Side-chain substitutions in a nanobody designed against a bacterial PilZ domain-containing protein

The target was a bacterial PilZ domain-containing protein: MKADTERRSGRRIATRVPTRVRTAQGADQTAETRDVSANGVFLYTQSRMEKGTDVELVLILPPELTSGEKCWVCCQATIVRVEEEGKEFGVAAQIRRMDILPEVTV

The starting nanobody, numbered sequentially and not by an antibody scheme, was: EVQLVESGGGVVQPGGSLRLSCAASGFIFSMDIMYWYRQAAGIERELIASILDEDLTQYADSVKGRFTISRDNSENTMYLQMNSLRAEDTGLYYCVKVNPPFFSGSPPKYVWGQGTLVTVSS

Predicted structure:
Amino acid sequence: MKADTERRSGRRIATRVPTRVRTAQGADQTAETRDVSANGVFLYTQSRMEKGTDVELVLILPPELTSGEKCWVCCQATIVRVEEEGKEFGVAAQIRRMDILPEVTV
Amino acid sequence: EVQLVESGGGVVQPGGSLRLSCAASGFIFSMDIMYWYRQAAGIERELIASILDEDLTQYADSVKGRFTISRDNSENTMYLQMNSLRAEDTGLYYCVKVNPPFFSGSPPKYVWGQGTLVTVSS
Repeated sequence: MKADTERRSGRRIATRVPTRVRTAQGADQTAETRDVSANGVFLYTQSRMEKGTDVELVLILPPELTSGEKCWVCCQATIVRVEEEGKEFGVAAQIRRMDILPEVTV
Repeated sequence: EVQLVESGGGVVQPGGSLRLSCAASGFIFSMDIMYWYRQAAGIERELIASILDEDLTQYADSVKGRFTISRDNSENTMYLQMNSLRAEDTGLYYCVKVNPPFFSGSPPKYVWGQGTLVTVSS
């Protein structure tokens, strides 16, 4: 059973956020989220992806999912489910690691 | 090693326009994030715009609607179109490239340009 903190932060927020998704082989594509949480993301992709594939995602988290600031975020995730949805694919991925990219200072 | 060189800075009157360029001496990967920062005298650096691709951009409120960031990976170049310039836009403008951590687990690596000066005065 997850801790209380994870339950509060683990809610999925329905939000359409552009993202770039890459596999270890370097193939990348643009995608769009359907929902995002601290533990997972659901994406719409144009190219088929495989369950169990490790992927990297780069996106900007909206203010609703942060302390009110947009943030560049890099996620390492694993695809856990793939659904065909007509001309595109629905892809569920479990986030293993999320890095917030801070503003650079001199 | 990649080096970044900014150009296009100069002196312009309020309400004027400038287009800044950031040319890379090496390869820029499609997953690299590119930034424009500026620094006015006596003030901390300000992130003003960032880009991964045309659908993934971010602007500071102070420049939104006036500045447009873009990039051309085939040319290894990033641009900043600055319109409706104001005196408070005066400063040194820096190009920055960041490699996000990927499968290697390496920490993000930052590359900075030398800056190009923009002066907005009558």

All structures and effects described here were computed from models of the interface, not measured by experiment.

1. The first variant combined I33Y in CDR1 with Q58D in CDR2. Binder I33 had rested against target V58 and W72, while Q58 had hydrogen-bonded to target W72 and the backbone of target K70. The pair was predicted to diminish binding greatly. No reliable bound structure emerged, so the loss could not be traced to either substitution, and the starting design remained the parent sequence.

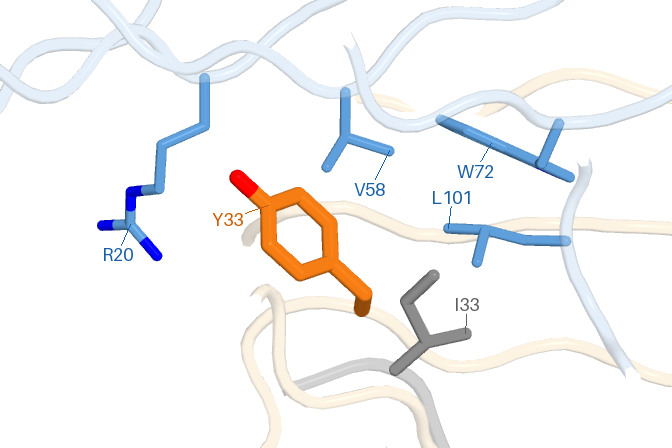
I33Y near target R20, V58, W72 and L101, with the old side chain in gray, the new one in orange and target residues in blue. Only one of the repeated predictions is pictured each time, with dashes for its possible hydrogen bonds; some don't hold up in repeat predictions, and the text doesn't count them.

2. F29Y added a hydroxyl to a CDR1 ring that had no persistent contact with the target. The substitution was predicted to be neutral and was not kept. Tyrosine likewise found no steady partner, which probably explained the small effect, although binder Q58 lost its hydrogen bond to the target K70 backbone.

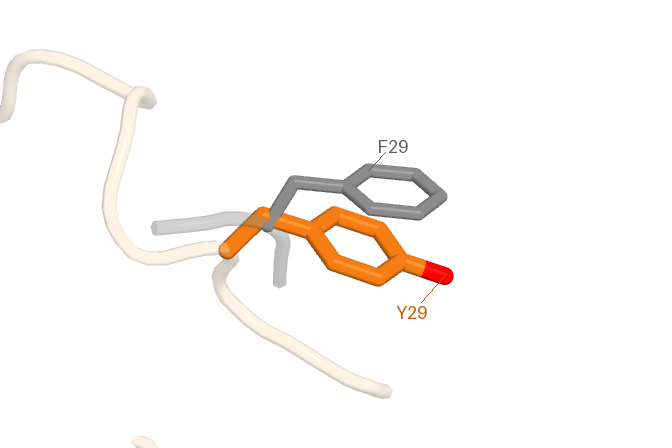
F29Y, with no target residue near enough to be drawn.

3. I33V shortened the side chain lying against target V58 and W72, and P100R replaced a CDR3 proline that touched target C74. Together they were predicted to be deleterious, and the parent sequence stood. R100 kept the contact with target C74 and formed a salt bridge to target E56, but V33 no longer reached target V58. Hydrogen bonds from binder S30 and Q58 also disappeared. These losses may have outweighed the new ion pair, though this variant alone could not separate the two substitutions.

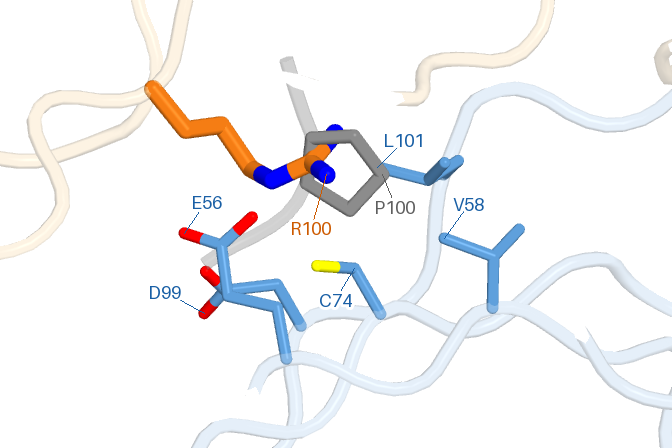
P100R near target E56, V58 and C74, with the old binder laid onto the new pose.

4. In CDR1, M31W replaced a methionine that lay across target R20, R22 and V58. It was predicted to be tolerated, with no advantage, and methionine was retained. The indole kept those partners and added target V21 and D28, but binder S30, I33 and Y35 each lost an interaction. The larger ring seemed to gain its contacts at its neighbors' expense.

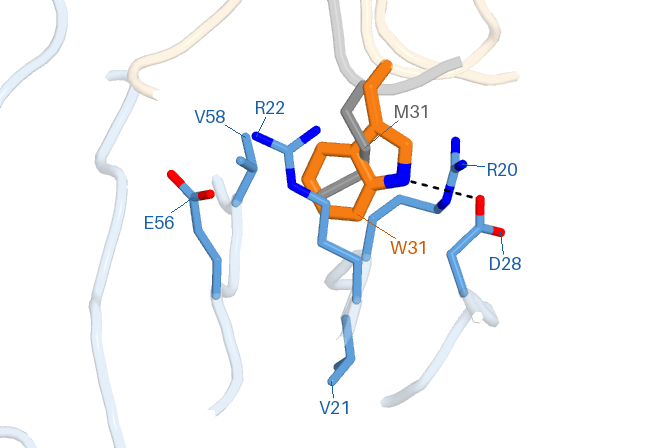
M31W among target R20, V21, R22, D28 and V58.

5. I33G removed the side chain that met target V58 and W72. The change was predicted to be severely damaging and was discarded. The complex could not be modelled with confidence, but glycine would be expected to leave a gap beside two hydrophobic target residues, and it might also loosen the binder's backbone.

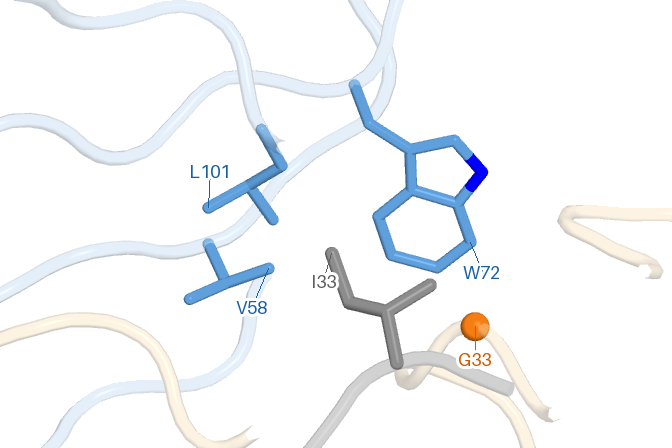
I33G beside target V58, W72 and L101.

6. I33Y, this time alone, placed an aromatic ring where isoleucine had touched target V58 and W72. It was predicted to diminish binding sharply, again with no dependable bound structure, and was set aside. Tyrosine was therefore enough to account for the result of variant 1. Since both removing and enlarging the side chain were costly, the site probably required a nonpolar group close to isoleucine in size.

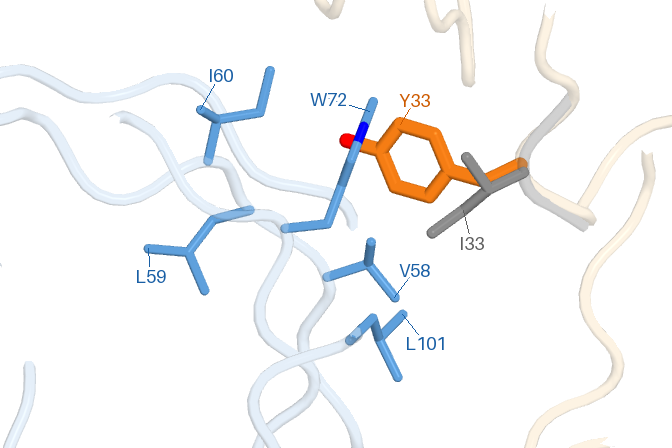
I33Y laid onto the earlier design's pose, near target V58, I60, W72 and L101.

7. T57I and Q58I altered adjacent CDR2 residues. T57 had only grazed target I60, whereas Q58 had made hydrogen bonds to target W72 and the K70 backbone. The combination was predicted to boost binding and became the parent sequence. I57 remained peripheral, but I58 settled against target I60, K70, C71 and W72, while binder Y35 lost contact with that tryptophan. Covering this largely nonpolar patch was plausibly worth more than two hydrogen bonds that competed with water, although the substitutions were not separated here.

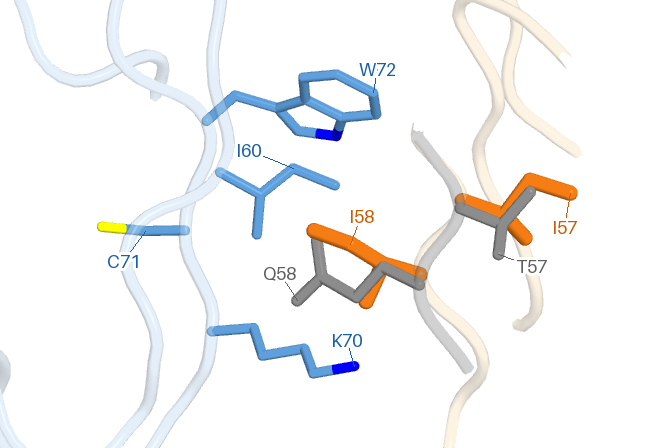
T57I and Q58I beside target I60, K70, C71 and W72.

8. P100R was next made alone in the new parent sequence, replacing the proline that touched target C74. It was predicted to be beneficial and was carried forward. Arginine preserved that contact and formed a salt bridge with target E56, while binder F102 spread onto target T23, A24 and V55. The long side chain apparently supplied both packing and a complementary charge. This pointed to I33V as the liability in variant 3, though the two backgrounds differed.

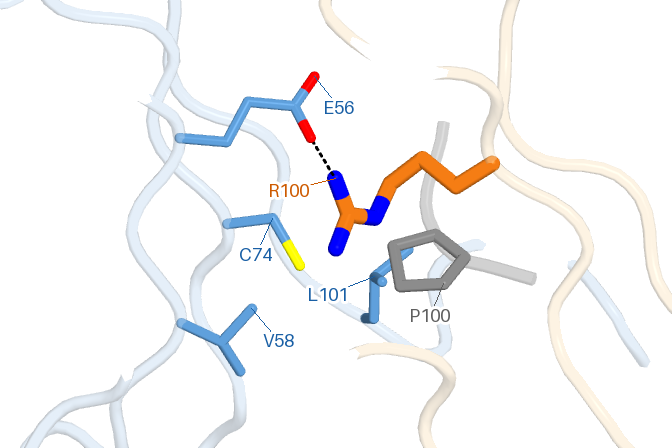
P100R with target E56, V58, C74 and L101.

9. S50D in CDR2 was paired with Y110A in CDR3. S50 had touched and hydrogen-bonded to target W72, and Y110 had leaned on target P102 and T105. The variant was predicted to be strongly deleterious and was dropped. D50 kept the serine's interactions, but A110 only brushed target V104, and binder S30 and M31 lost contacts. Removal of the ring, the cost of burying a carboxylate, or both could have been responsible.

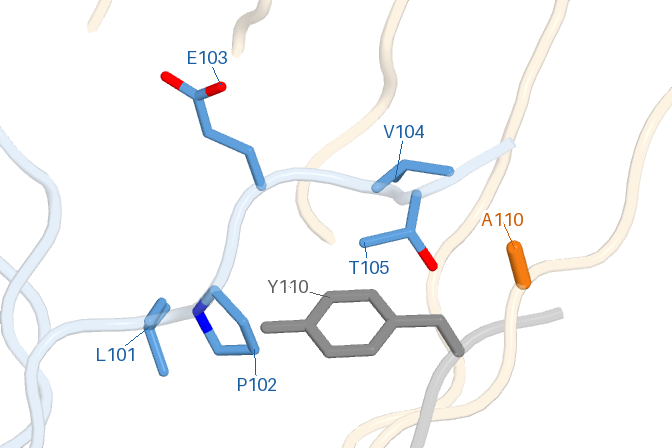
Y110A beside the target segment from L101 to T105.

10. S50K put a long, positive side chain in place of the serine bonded to target W72. This was predicted to be highly damaging, so serine stayed. Lysine still touched target W72 and gained a salt bridge to target E103, but the hydrogen bond was gone, as were interactions made by binder I33, I58 and S104. The position seemed to suit a small, uncharged polar group, whose loss a new ion pair did not repay.

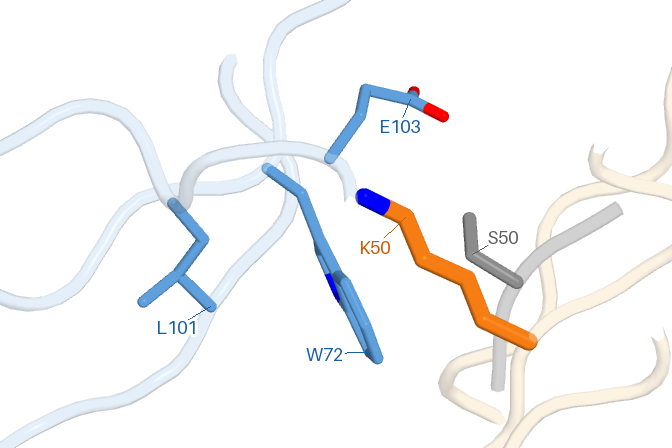
S50K near target W72, L101 and E103.

11. I58T exchanged the isoleucine covering target I60, K70, C71 and W72 for a smaller, more polar residue. The substitution was predicted to diminish binding and was not adopted. Of the four target partners, threonine retained only I60. Both residues are branched at the beta carbon, so the missing ingredient was probably nonpolar reach.

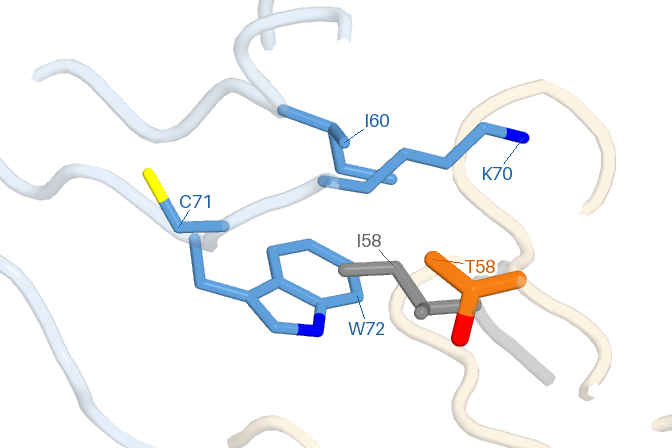
I58T facing target I60, K70, C71 and W72.

12. P101K and F102L were made together in CDR3. P101 had made only glancing contact with target E56, while F102 had spanned target R22, T23, A24, D54, V55 and E56. The predicted effect was neutral, and the parent sequence was unchanged. K101 had no lasting partner and L102 kept only target E56. New contacts from binder F29, M31 and F103 may have compensated, though others were lost.

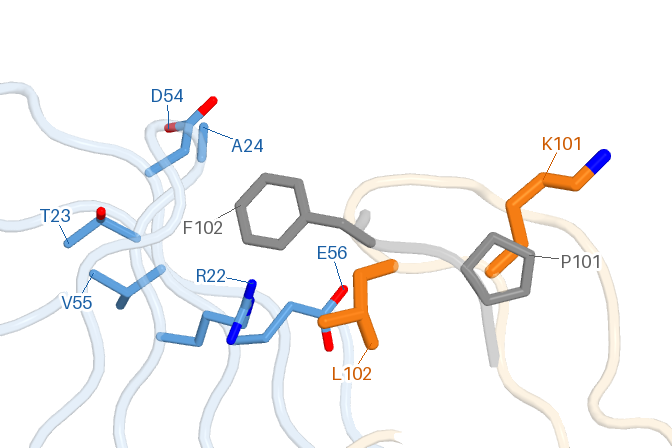
P101K and F102L near target R22 to A24 and D54 to E56.

13. F103L replaced a CDR3 residue that lay against target D54, V55, E56, Q76 and R96 and bonded to target E56 through its own backbone. Leucine was predicted to be tolerated but offered no gain and was not kept. It still touched target D54, E56 and Q76 and preserved the backbone hydrogen bond, suggesting that these interactions mattered more than the aromatic ring.

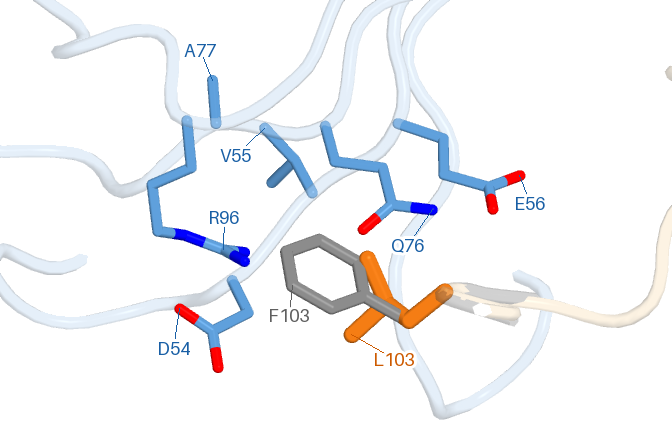
F103L among target D54, V55, E56, Q76 and R96.

14. S106D and P107E introduced two acidic residues at CDR3 positions that had each just skimmed target R97. They were predicted to leave binding essentially unchanged, and neither was retained. No salt bridge formed: D106 stayed at the fringe of target R97, and E107 made no steady contact. Both carboxylates probably remained in solvent, where a nearby opposite charge offered little.

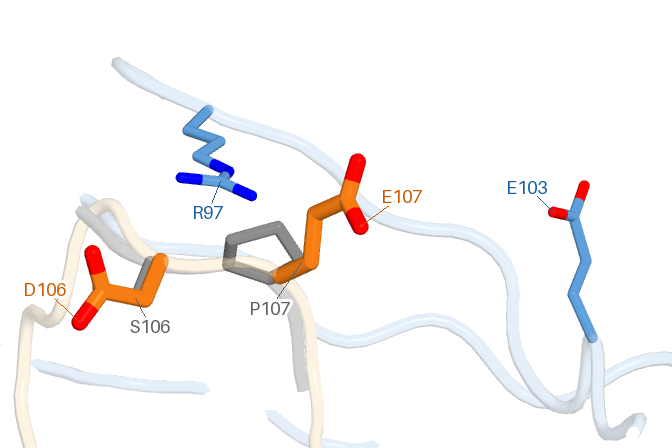
S106D and P107E near target R97 and E103.

15. I58Q restored the original glutamine in place of the isoleucine on target I60, K70, C71 and W72, leaving binder I57 and R100 intact. The reversion was predicted to be very deleterious, and isoleucine remained. Glutamine touched only target I60 and K70 and did not recover its earlier hydrogen bonds, while binder K64 came close to the like charge of target K70. Together with the threonine variant, this suggested that hydrophobic packing at binder position 58 had supplied the gain in variant 7.

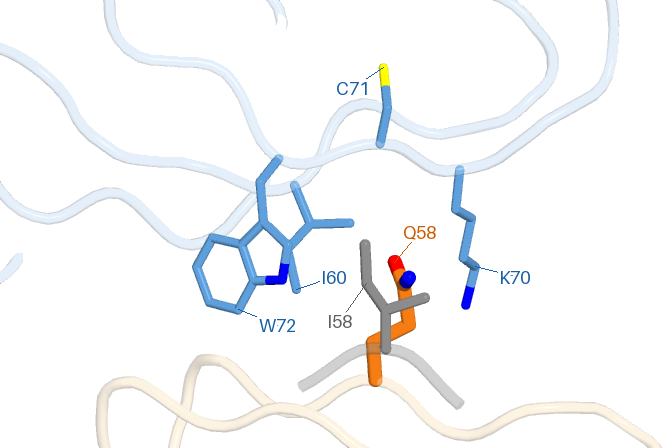
I58Q beside target I60, K70, C71 and W72.

16. Y110F removed the hydroxyl from the tyrosine resting on target P102 and T105. It was predicted to be damaging and was not carried forward. The ring now met target L101, P102 and V104, and binder F103 lost its backbone hydrogen bond to target E56. No hydrogen bond to the target had been seen for the hydroxyl, so the cause was unclear, although a shift in CDR3 was possible.

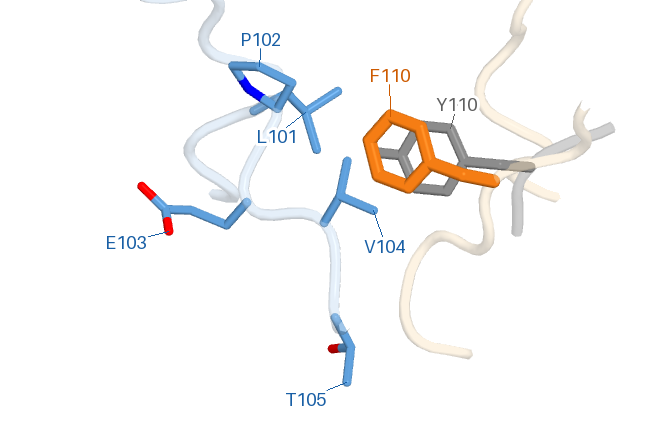
Y110F along target L101, P102, E103, V104 and T105.

17. M31E placed a carboxylate where methionine had contacted target R20, V21, R22 and V58. The substitution was predicted to diminish binding, leaving the parent sequence in place. Glutamate formed a salt bridge with target R22 but gave up the methionine's packing, and binder S30 lost its hydrogen bond to target D28. As tryptophan had been tolerated, this site apparently rewarded broad nonpolar contact more than charge pairing, despite its two arginines.

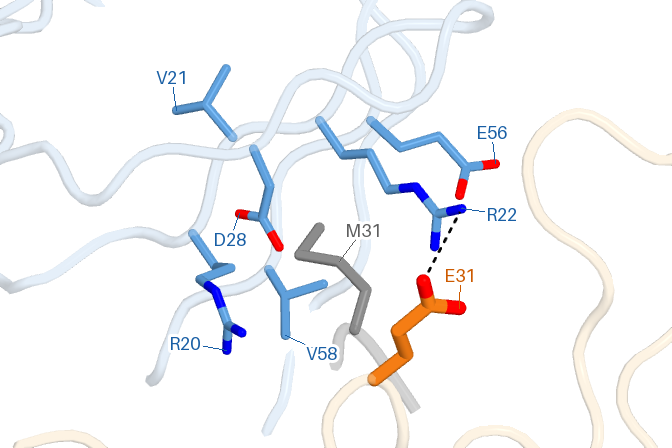
M31E near target R20, V21, R22, D28 and V58.

18. F102L, now without P101K, replaced the ring spanning target R22 to A24 and D54 to E56. It was predicted to be neutral, and phenylalanine was retained. Leucine held only target R22 and E56, while binder F103 took up target T23 and A24 and released target Q76 and R96. As in variant 12, the neighboring ring appeared able to cover part of the vacated surface.

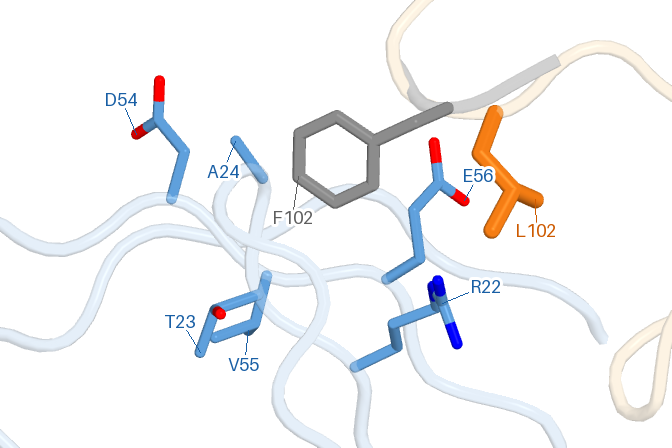
F102L with target R22, T23, A24, D54, V55 and E56.

The best design overall was variant 8, which carried T57I, Q58I and P100R. Together these substitutions were predicted to boost binding greatly over the starting nanobody, and the interface was modelled with confidence.

Its sequence was: EVQLVESGGGVVQPGGSLRLSCAASGFIFSMDIMYWYRQAAGIERELIASILDEDLIIYADSVKGRFTISRDNSENTMYLQMNSLRAEDTGLYYCVKVNRPFFSGSPPKYVWGQGTLVTVSS

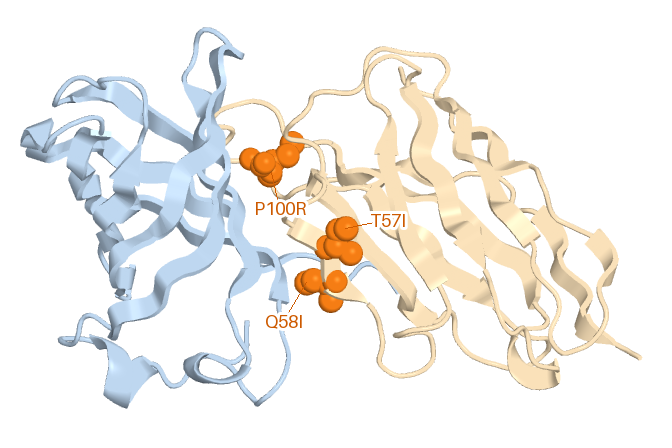
The final complex, with the target in pale blue, the binder in pale orange and the side chains that differ from the start as orange spheres.

The predictions favored a binder that covered the nonpolar surface around target V58, I60 and W72 with closely fitted side chains. On the binder, this meant isoleucine at positions 33 and 58 and a small hydrogen-bonding serine at 50. Binder L52 and L56 shared this surface, and D53 paired with target R20, but none of the three was varied. Binder position 31 favored a large hydrophobic residue, either methionine or tryptophan.

In CDR3, the predictions favored arginine at 100, where it could pair with target E56 while still touching target C74, and tyrosine at 110 against the target's C-terminal segment. Binder positions 102 and 103 made broad contacts, yet each accepted leucine when the other remained phenylalanine. The changes tried at the peripheral binder positions 29, 101, 106 and 107 made little difference.

The models argued against enlarging or removing the binder's side chain at 33, placing polar residues at 58, and trimming the tyrosine at 110. They also disfavored lysine at 50 and glutamate at 31, although each formed a salt bridge. A new charge pair was predicted to be advantageous only where the existing packing and hydrogen bonds survived alongside it.